# Editing a minibinder against a Moraxella plasmid stabilization protein

The target was a plasmid stabilization protein from Moraxella.

Target sequence: MYTVQASTEFVADFEQIIDDILQNYTQAYAEKIALMLDIQLETLKQSPKIYTTAPFSKNYRRFIIDGKYTAFYKIDEQNHTVILLNIFPSIRDLEVLLK

Starting binder sequence: MKMTIEEVKEEIKKSMEEISKEKSPEERAKRLSALRKLLNELTAGFSDEDKAEAKFFLLLSFSNNRKEVV

Predicted structure:
């Protein structure tokens, strides 16, 4: 079973997402997003390779939360650790829609 | 008498459990804001990595409020 470690950059990204939700939506939605992330992290502890690598990076993997946020991670095989790297709003979907 | 990262996480867990019992959404939001301010004080002497770890633990603990409401 793997452990999950969040980089300082991931935590800053996630805090910004939570703050944006609290500012622009509801606390209940922030709690939902936190729950969905927590569920994904538990899945990664047991199945770190469940998500495929990105086409341009053999070491980076990603998953989507609620169809709105994309999280990136890598696997440190030597230490049996999933390292969370960044989490962003799925900007690409918005950019495609705005074309 | 500084708290360790593990002691801070336990304090967060206890505080979130008490907050989850509050039925008023407005009062929960006030208590969560106060808890976030308290975390900053409790971790002021921590390394950047330990500050981030404690903050992540708190932010993920928002899920506990969702679970308790269900």
């Amino acid at each position: 079973m793997y452990t999950v470690q969040a980089s300082t950059e991931f935590v800053a990204d996630f805090e910004q997402i939570i703050d944006d939700i609290l500012q622009n939506y509801t606390q209940a939605y922030a709690e939902k997003i936190a729950l969905m992330l927590d569920i994904q992290l538990e899945t990664l502890k047991q199945s770190p390779k469940i998500y495929t690598t990105a086409p341009f990076s053999k070491n980076y993997r990603r998953f989507i939360i609620d169809g709105k946020y994309t999280a990136f991670y890598k696997i440190d095989e030597q230490n049996h650790t999933v390292i969370l790297l960044n989490i962003f709003p799925s900007i690409r979907d918005l950019e495609v829609l705005l074309k | 008498m500084k708290m360790t990262i593990e002691e801070v996480k336990e304090e967060i867990k206890k505080s979130m459990e008490e907050i989850s019992k509050e039925k008023s959404p407005e009062e929960r939001a006030k208590r969560l804001s106060a808890l976030r301010k308290l975390l900053n004080e409790l971790t002021a002497g921590f390394s950047d990595e330990d500050k981030a770890e404690a903050k992540f633990f708190l932010l993920l603990s928002f899920s506990n409020n969702r679970k308790e409401v269900v």

All structures and binding effects described here were computed rather than measured, and may be mistaken.

## Trial 1: p.Phe62Met

Binder Phe62, in helix 3, packed against target Ile18 and Glu31. Replacing it with methionine was predicted to strengthen binding, and the variant became the current lead. Met62 kept those contacts and also reached target Ala30, suggesting that a flexible hydrophobic chain fitted between the target's helices better than a rigid ring.

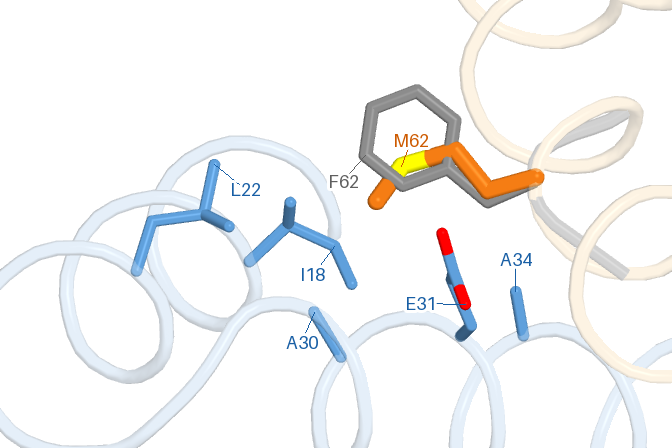
The p.Phe62Met edit near target Ile18, Ala30 and Glu31, with the old side chain gray, the new one orange and target residues blue. These views use one predicted model apiece and draw its polar contacts as dashes; the text counts only contacts that most of the models share.

## Trial 2: p.Pro25Glu

Pro25, in binder helix 2, had no consistent contact with the target. Glutamate here was predicted to be harmless but was not retained. It found no steady partner either, which probably explained the indifference.

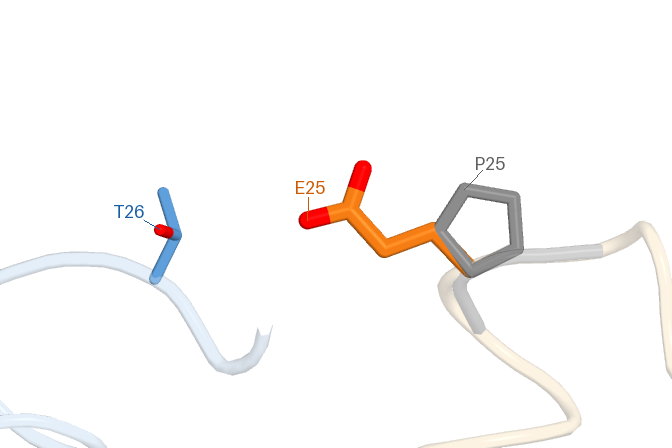
The p.Pro25Glu edit beside target Thr26.

## Trial 3: p.Asn65Pro + p.Glu68Ser

Binder Asn65, late in helix 3, lay against target Glu31, while Glu68 in the following loop had no stable partner. Together the edits were predicted to weaken binding and were dropped. Pro65 lost its contact, Ser68 only grazed target Asp38 and Glu42, and binder Arg66 left target Lys32. Proline may have distorted the helix end, although neither edit was tested alone.

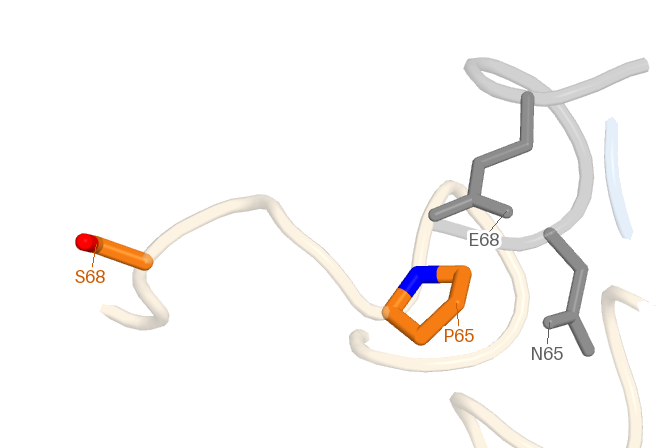
The p.Asn65Pro + p.Glu68Ser edits, with the old binder overlaid on the new pose and no target residue close enough to draw.

## Trial 4: p.Arg36Gln + p.Lys67Asp

Arg36, in binder helix 2, formed salt bridges with target Glu15 and Asp19; loop residue Lys67 made no lasting contact. The pair was predicted to be severely harmful and was discarded. No reliable binding arrangement emerged. Neutral glutamine could not replace the charge pairing, and the added aspartate may also have been repelled by this acidic face.

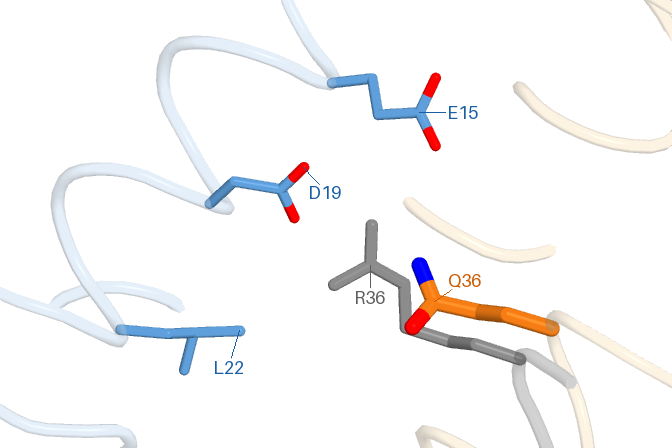
The p.Arg36Gln edit near target Glu15, Asp19 and Leu22.

## Trial 5: p.Ser63Ala

Binder Ser63, in helix 3, rested on target Ala34 and Leu35. Alanine was predicted to leave binding essentially unchanged, so serine stayed. Ala63 made the same contacts, implying that the hydroxyl contributed little.

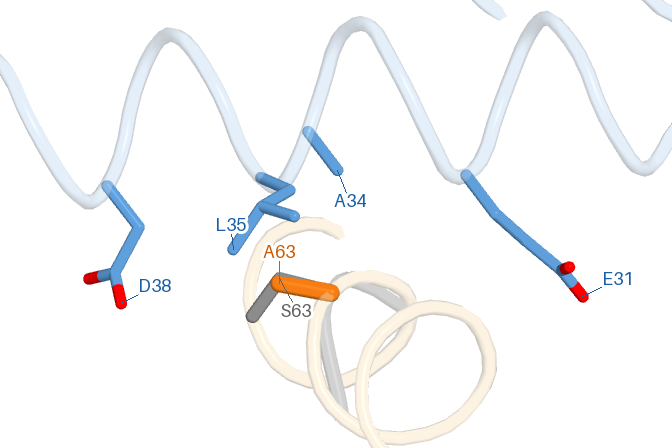
The p.Ser63Ala edit facing target Ala34 and Leu35.

## Trial 6: p.Leu60Glu

Leu60, in binder helix 3, packed against target Leu37 and Asp38. Glutamate was predicted to weaken binding sharply and was rejected. The variant could not be placed with confidence, probably because it traded hydrophobic packing for a partly buried negative charge beside an aspartate.

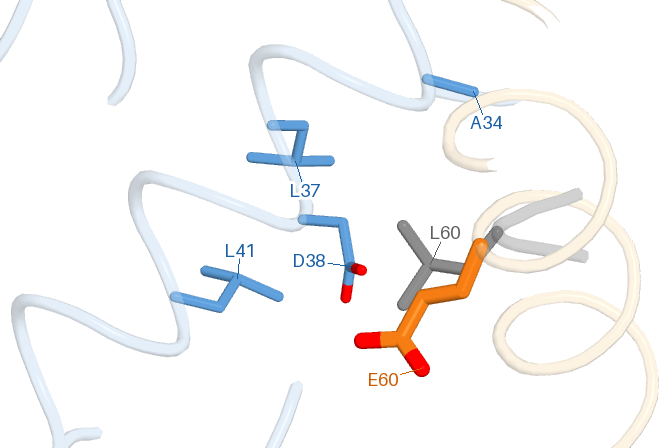
The p.Leu60Glu variant overlaid on the earlier pose, near target Leu37 and Asp38.

## Trial 7: p.Ala52Gly

Binder Ala52, early in helix 3, sat against target Thr8 and Val11. Removing its methyl group was predicted to be very harmful, and alanine was kept. The binder docked differently, with Gly52 merely brushing target Phe56, Ser57 and Tyr60. Glycine probably cost both a snug contact and some helix stability.

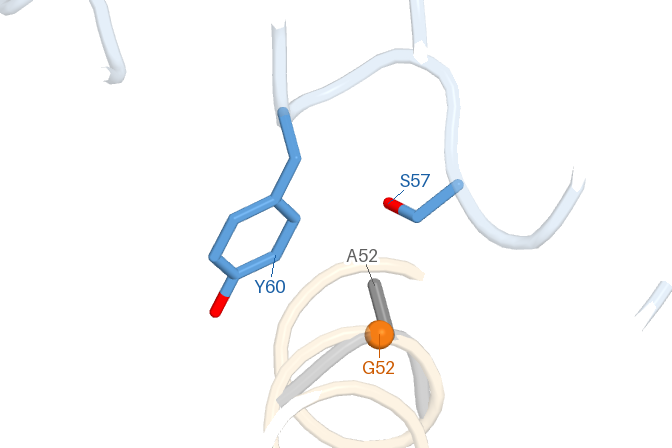
The p.Ala52Gly edit near target Ser57 and Tyr60, with the old binder overlaid on the new pose.

## Trial 8: p.Ser63Gly + p.Asn65Ile

In binder helix 3, Ser63 touched target Ala34 and Leu35, and Asn65 touched target Glu31. The combination was predicted to be harmless, leaving the current lead in place. Gly63 only skimmed target Glu31, Ala34 and Leu35, Ile65 still packed on Glu31, and binder Leu60 gained target Leu41. Small losses and gains may have cancelled.

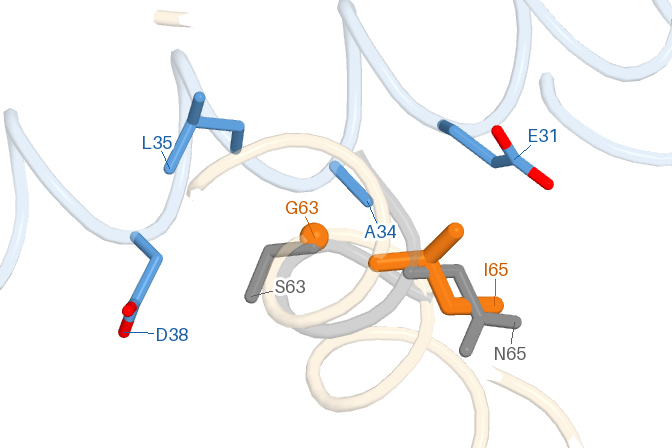
The p.Ser63Gly + p.Asn65Ile edits near target Glu31, Ala34 and Leu35.

## Trial 9: p.Met62Lys

Binder Met62 lay among target Ile18, Ala30 and Glu31. Lysine was predicted to weaken binding greatly and was not adopted. No dependable pose was found. Although similarly flexible, lysine would have brought a charge into a largely hydrophobic site, a cost that nearby Glu31 apparently could not offset.

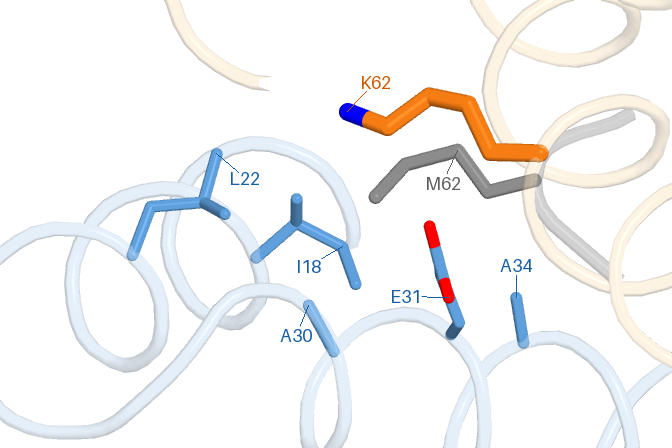
The p.Met62Lys variant overlaid on the earlier pose, near target Ile18, Ala30 and Glu31.

## Trial 10: p.Arg36Asn + p.Met62His

Binder Arg36 paired with target Glu15 and Asp19, and Met62 packed on target Ile18, Ala30 and Glu31. Changing both was predicted to be highly harmful, so neither edit survived. The binder moved to the target's C-terminal end, where Asn36 touched Leu98 and hydrogen-bonded to the Lys99 backbone, and His62 met Leu94. Either the lost charge or the more polar ring could have unseated it.

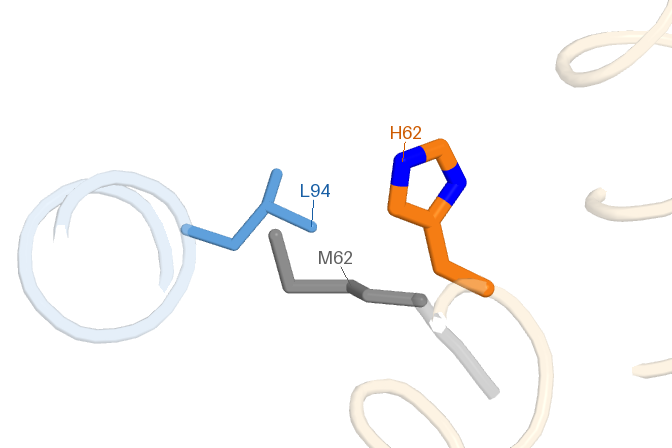
The p.Met62His edit near target Leu94, with the old binder overlaid on the new pose.

## Trial 11: p.Leu32Arg + p.Ala52Val

Leu32, in binder helix 2, lightly touched target Leu22 and Gln27, while Ala52 packed on target Thr8 and Val11. The edits were predicted to weaken binding drastically and were abandoned. The resulting pose was too uncertain to interpret. Valine may have crowded a tight contact, or arginine may have disturbed the binder's own packing.

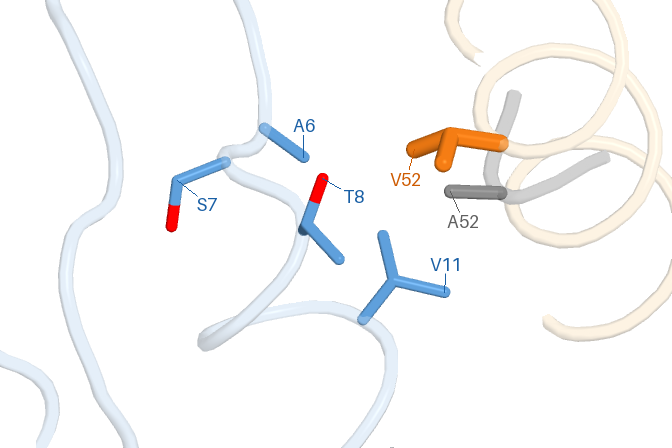
The p.Ala52Val edit near target Thr8 and Val11.

## Trial 12: p.Asp48Glu + p.Asn65Ile

At opposite ends of binder helix 3, Asp48 grazed target Thr8 and Asn65 rested on target Glu31. This pair was predicted to be harmless and was not carried forward. Glu48 and Ile65 reproduced the old contacts, consistent with the lack of change.

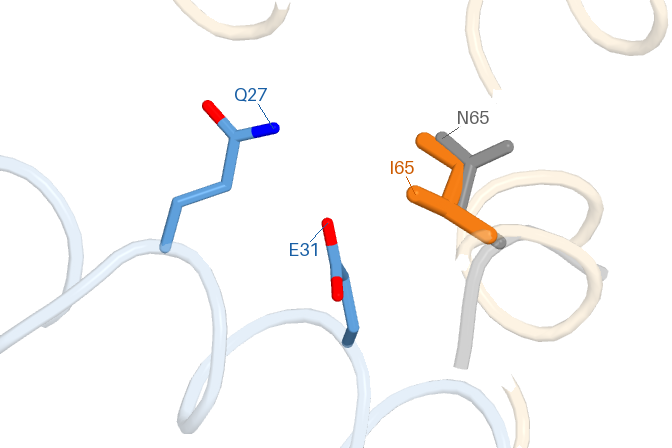
The p.Asn65Ile edit near target Gln27 and Glu31.

## Trial 13: p.Ala29Arg

Ala29, in binder helix 2, made only glancing contact with target Gln27. Arginine was predicted to have little effect on binding, and the current lead stood. Arg29 hydrogen-bonded to the backbone of target Leu22, but such a peripheral bond may have gained little over bonding to water.

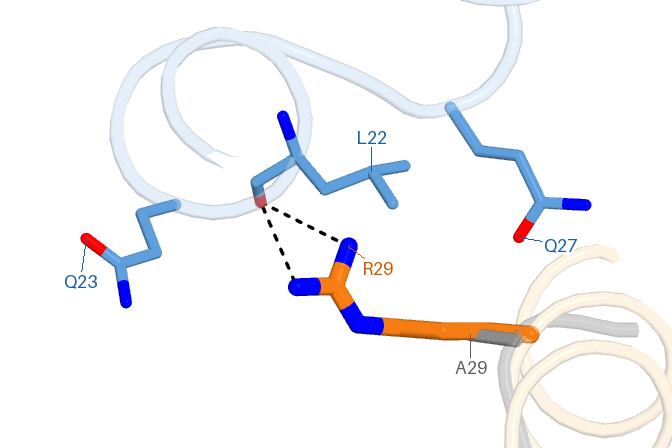
The p.Ala29Arg edit near target Leu22, Gln23 and Gln27.

## Trial 14: p.Arg36Val

Binder Arg36 bridged target Glu15 and Asp19. Valine was predicted to be very harmful and was rejected. The binder shifted to another pose, leaving Val36 in faint contact with target Leu97 and Leu98. Unlike the earlier paired edits, this one isolated the position, supporting the inference that its long, positive side chain anchored the binder.

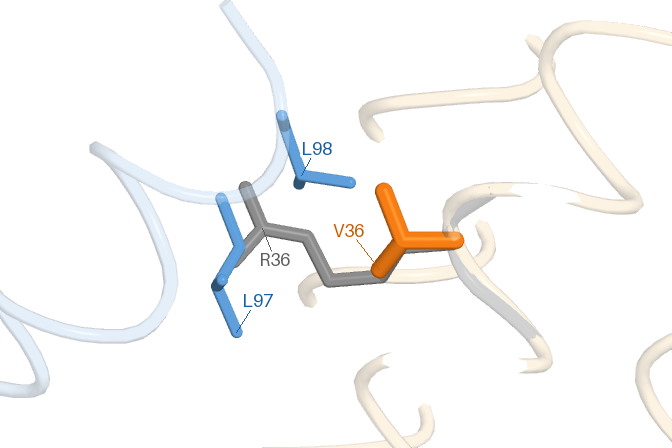
The p.Arg36Val edit near target Leu97 and Leu98, with the old binder overlaid on the new pose.

## Trial 15: p.Asn65Val

Binder Asn65 packed against target Glu31. Valine was predicted to be helpful, and this variant became the current lead. Val65 kept the contact, while binder Ala29 settled onto target Gln27 and binder Leu59 lost target Ile18. A compact nonpolar group may have suited the aliphatic part of Glu31, though the contacts did not explain why the isoleucine variants, each carrying a second edit, had shown no gain.

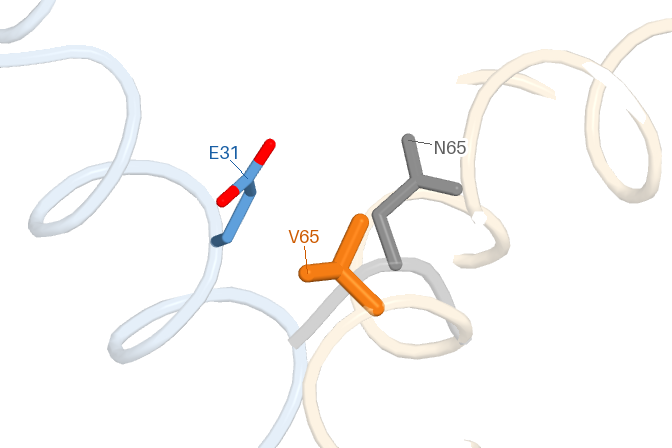
The p.Asn65Val edit beside target Glu31.

## Trial 16: p.Leu32Ile

Binder Leu32 brushed target Leu22 and Gln27. Its isomer isoleucine was predicted to be harmless but was not kept. Ile32 grazed target Gln27 and Glu31, and binder Met62 gained target Ala34. The swap preserved size and hydrophobicity, which probably sufficed at this marginal contact.

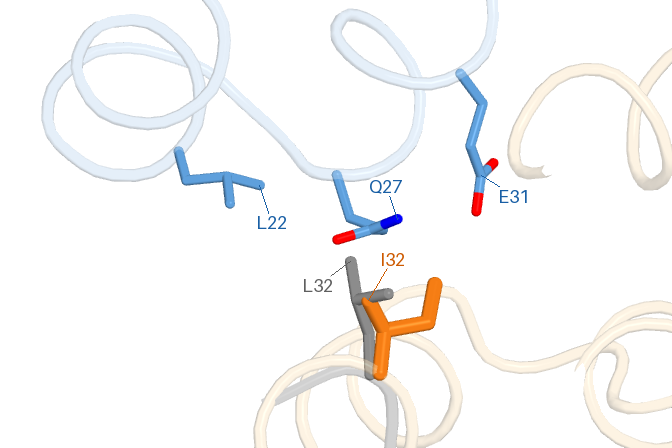
The p.Leu32Ile edit near target Leu22, Gln27 and Glu31.

## Trial 17: p.Glu17Ile + p.Arg66Tyr

Glu17, in binder helix 1, had no steady target contact. Arg66, in helix 3 of the current lead, hydrogen-bonded to the backbone of target Ala28 and packed on target Lys32. The pair was predicted to strengthen binding, and both edits entered the current lead. Tyr66 lay across target Glu31, Lys32 and Leu35, binder Pro25 gained target Gln27, and Ile17 made no steady contact. Broader packing by the ring, without a positive charge beside Lys32, was a plausible cause, but the edits were never separated.

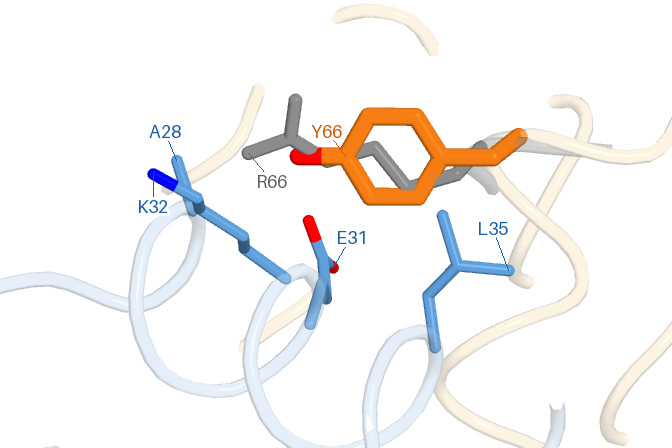
The p.Arg66Tyr edit near target Ala28, Glu31, Lys32 and Leu35.

## Trial 18: p.Arg28Asn

Arg28, in binder helix 2, formed a salt bridge with target Glu31. Asparagine was predicted to weaken binding substantially, so arginine remained. Asn28 hydrogen-bonded to target Gln27 instead, while binder Pro25 and Ala29 both lost their packing on that residue. The salt bridge had probably held this end of the helix in place.

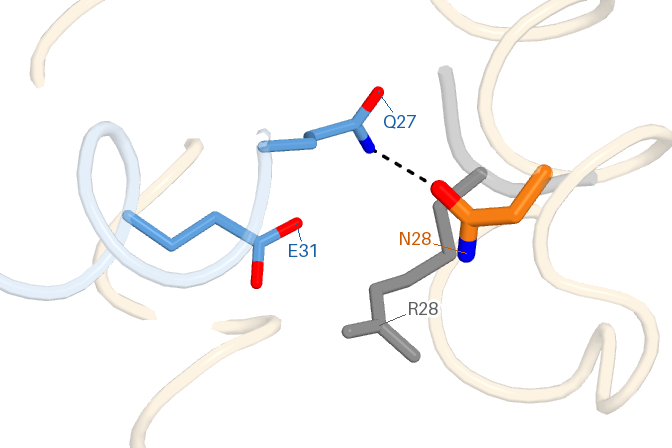
The p.Arg28Asn edit near target Gln27 and Glu31.

## Trial 19: p.Val65Phe

Binder Val65 rested against target Glu31. Phenylalanine was predicted to be strongly harmful and was discarded. Phe65 still packed on Glu31, so the contacts did not account for the loss; the ring may simply have been too bulky.

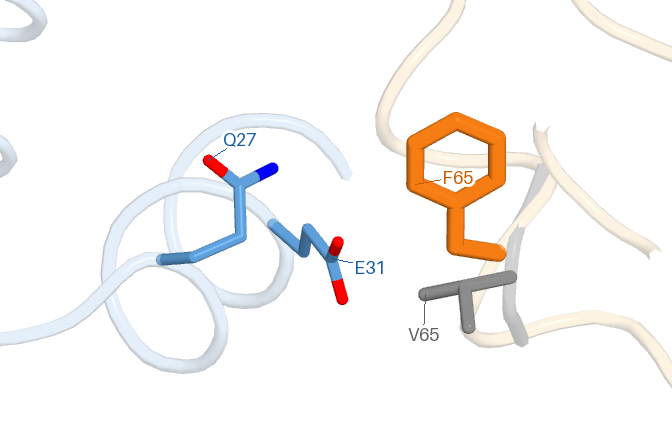
The p.Val65Phe edit near target Gln27 and Glu31.

## What the target wants from a binder

The best design carried p.Glu17Ile + p.Phe62Met + p.Asn65Val + p.Arg66Tyr. It was predicted to bind far better than the starting design, with a confidently modelled interface.

Final binder sequence: MKMTIEEVKEEIKKSMIEISKEKSPEERAKRLSALRKLLNELTAGFSDEDKAEAKFFLLLSMSNVYKEVV

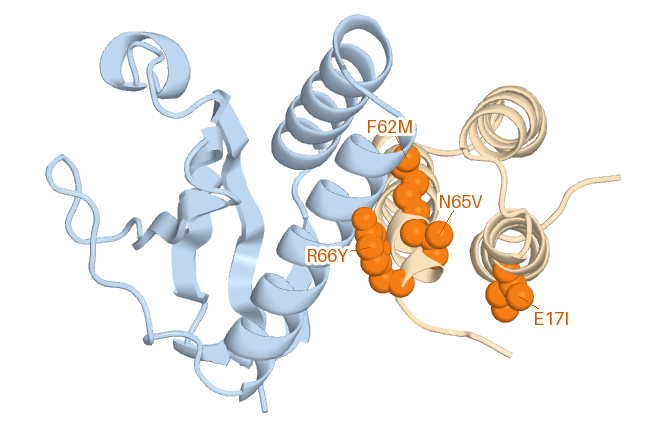
The final complex, with the target pale blue, the binder pale orange and the side chains that differ from the start as orange spheres.

The predictions favored a hydrophobic helix 3 laid along the target's helices. Binder Phe56 sat at its center, among target residues including Phe10, Phe14, Leu37 and Leu41, with binder Leu59 alongside, though neither was edited. Around them, the preferred binder residues were small alanine at 52, leucine at 60, flexible methionine at 62, serine or alanine at 63, compact valine at 65 and, less certainly, tyrosine at 66.

The predictions also favored positive charges facing the target's acidic residues, above all binder Arg36 against Glu15 and Asp19, and binder Arg28 against Glu31. Binder Lys55 and Lys67 added salt bridges to target Glu15 and Asp38, respectively, but were not tested individually.

The changes to avoid, on these predictions, were removing either of those arginines, introducing charge at binder positions 60 or 62, and placing glycine at 52 or a bulky ring at 65. Proline at 65 and valine at 52 were also suspect, although each was tried only alongside another edit.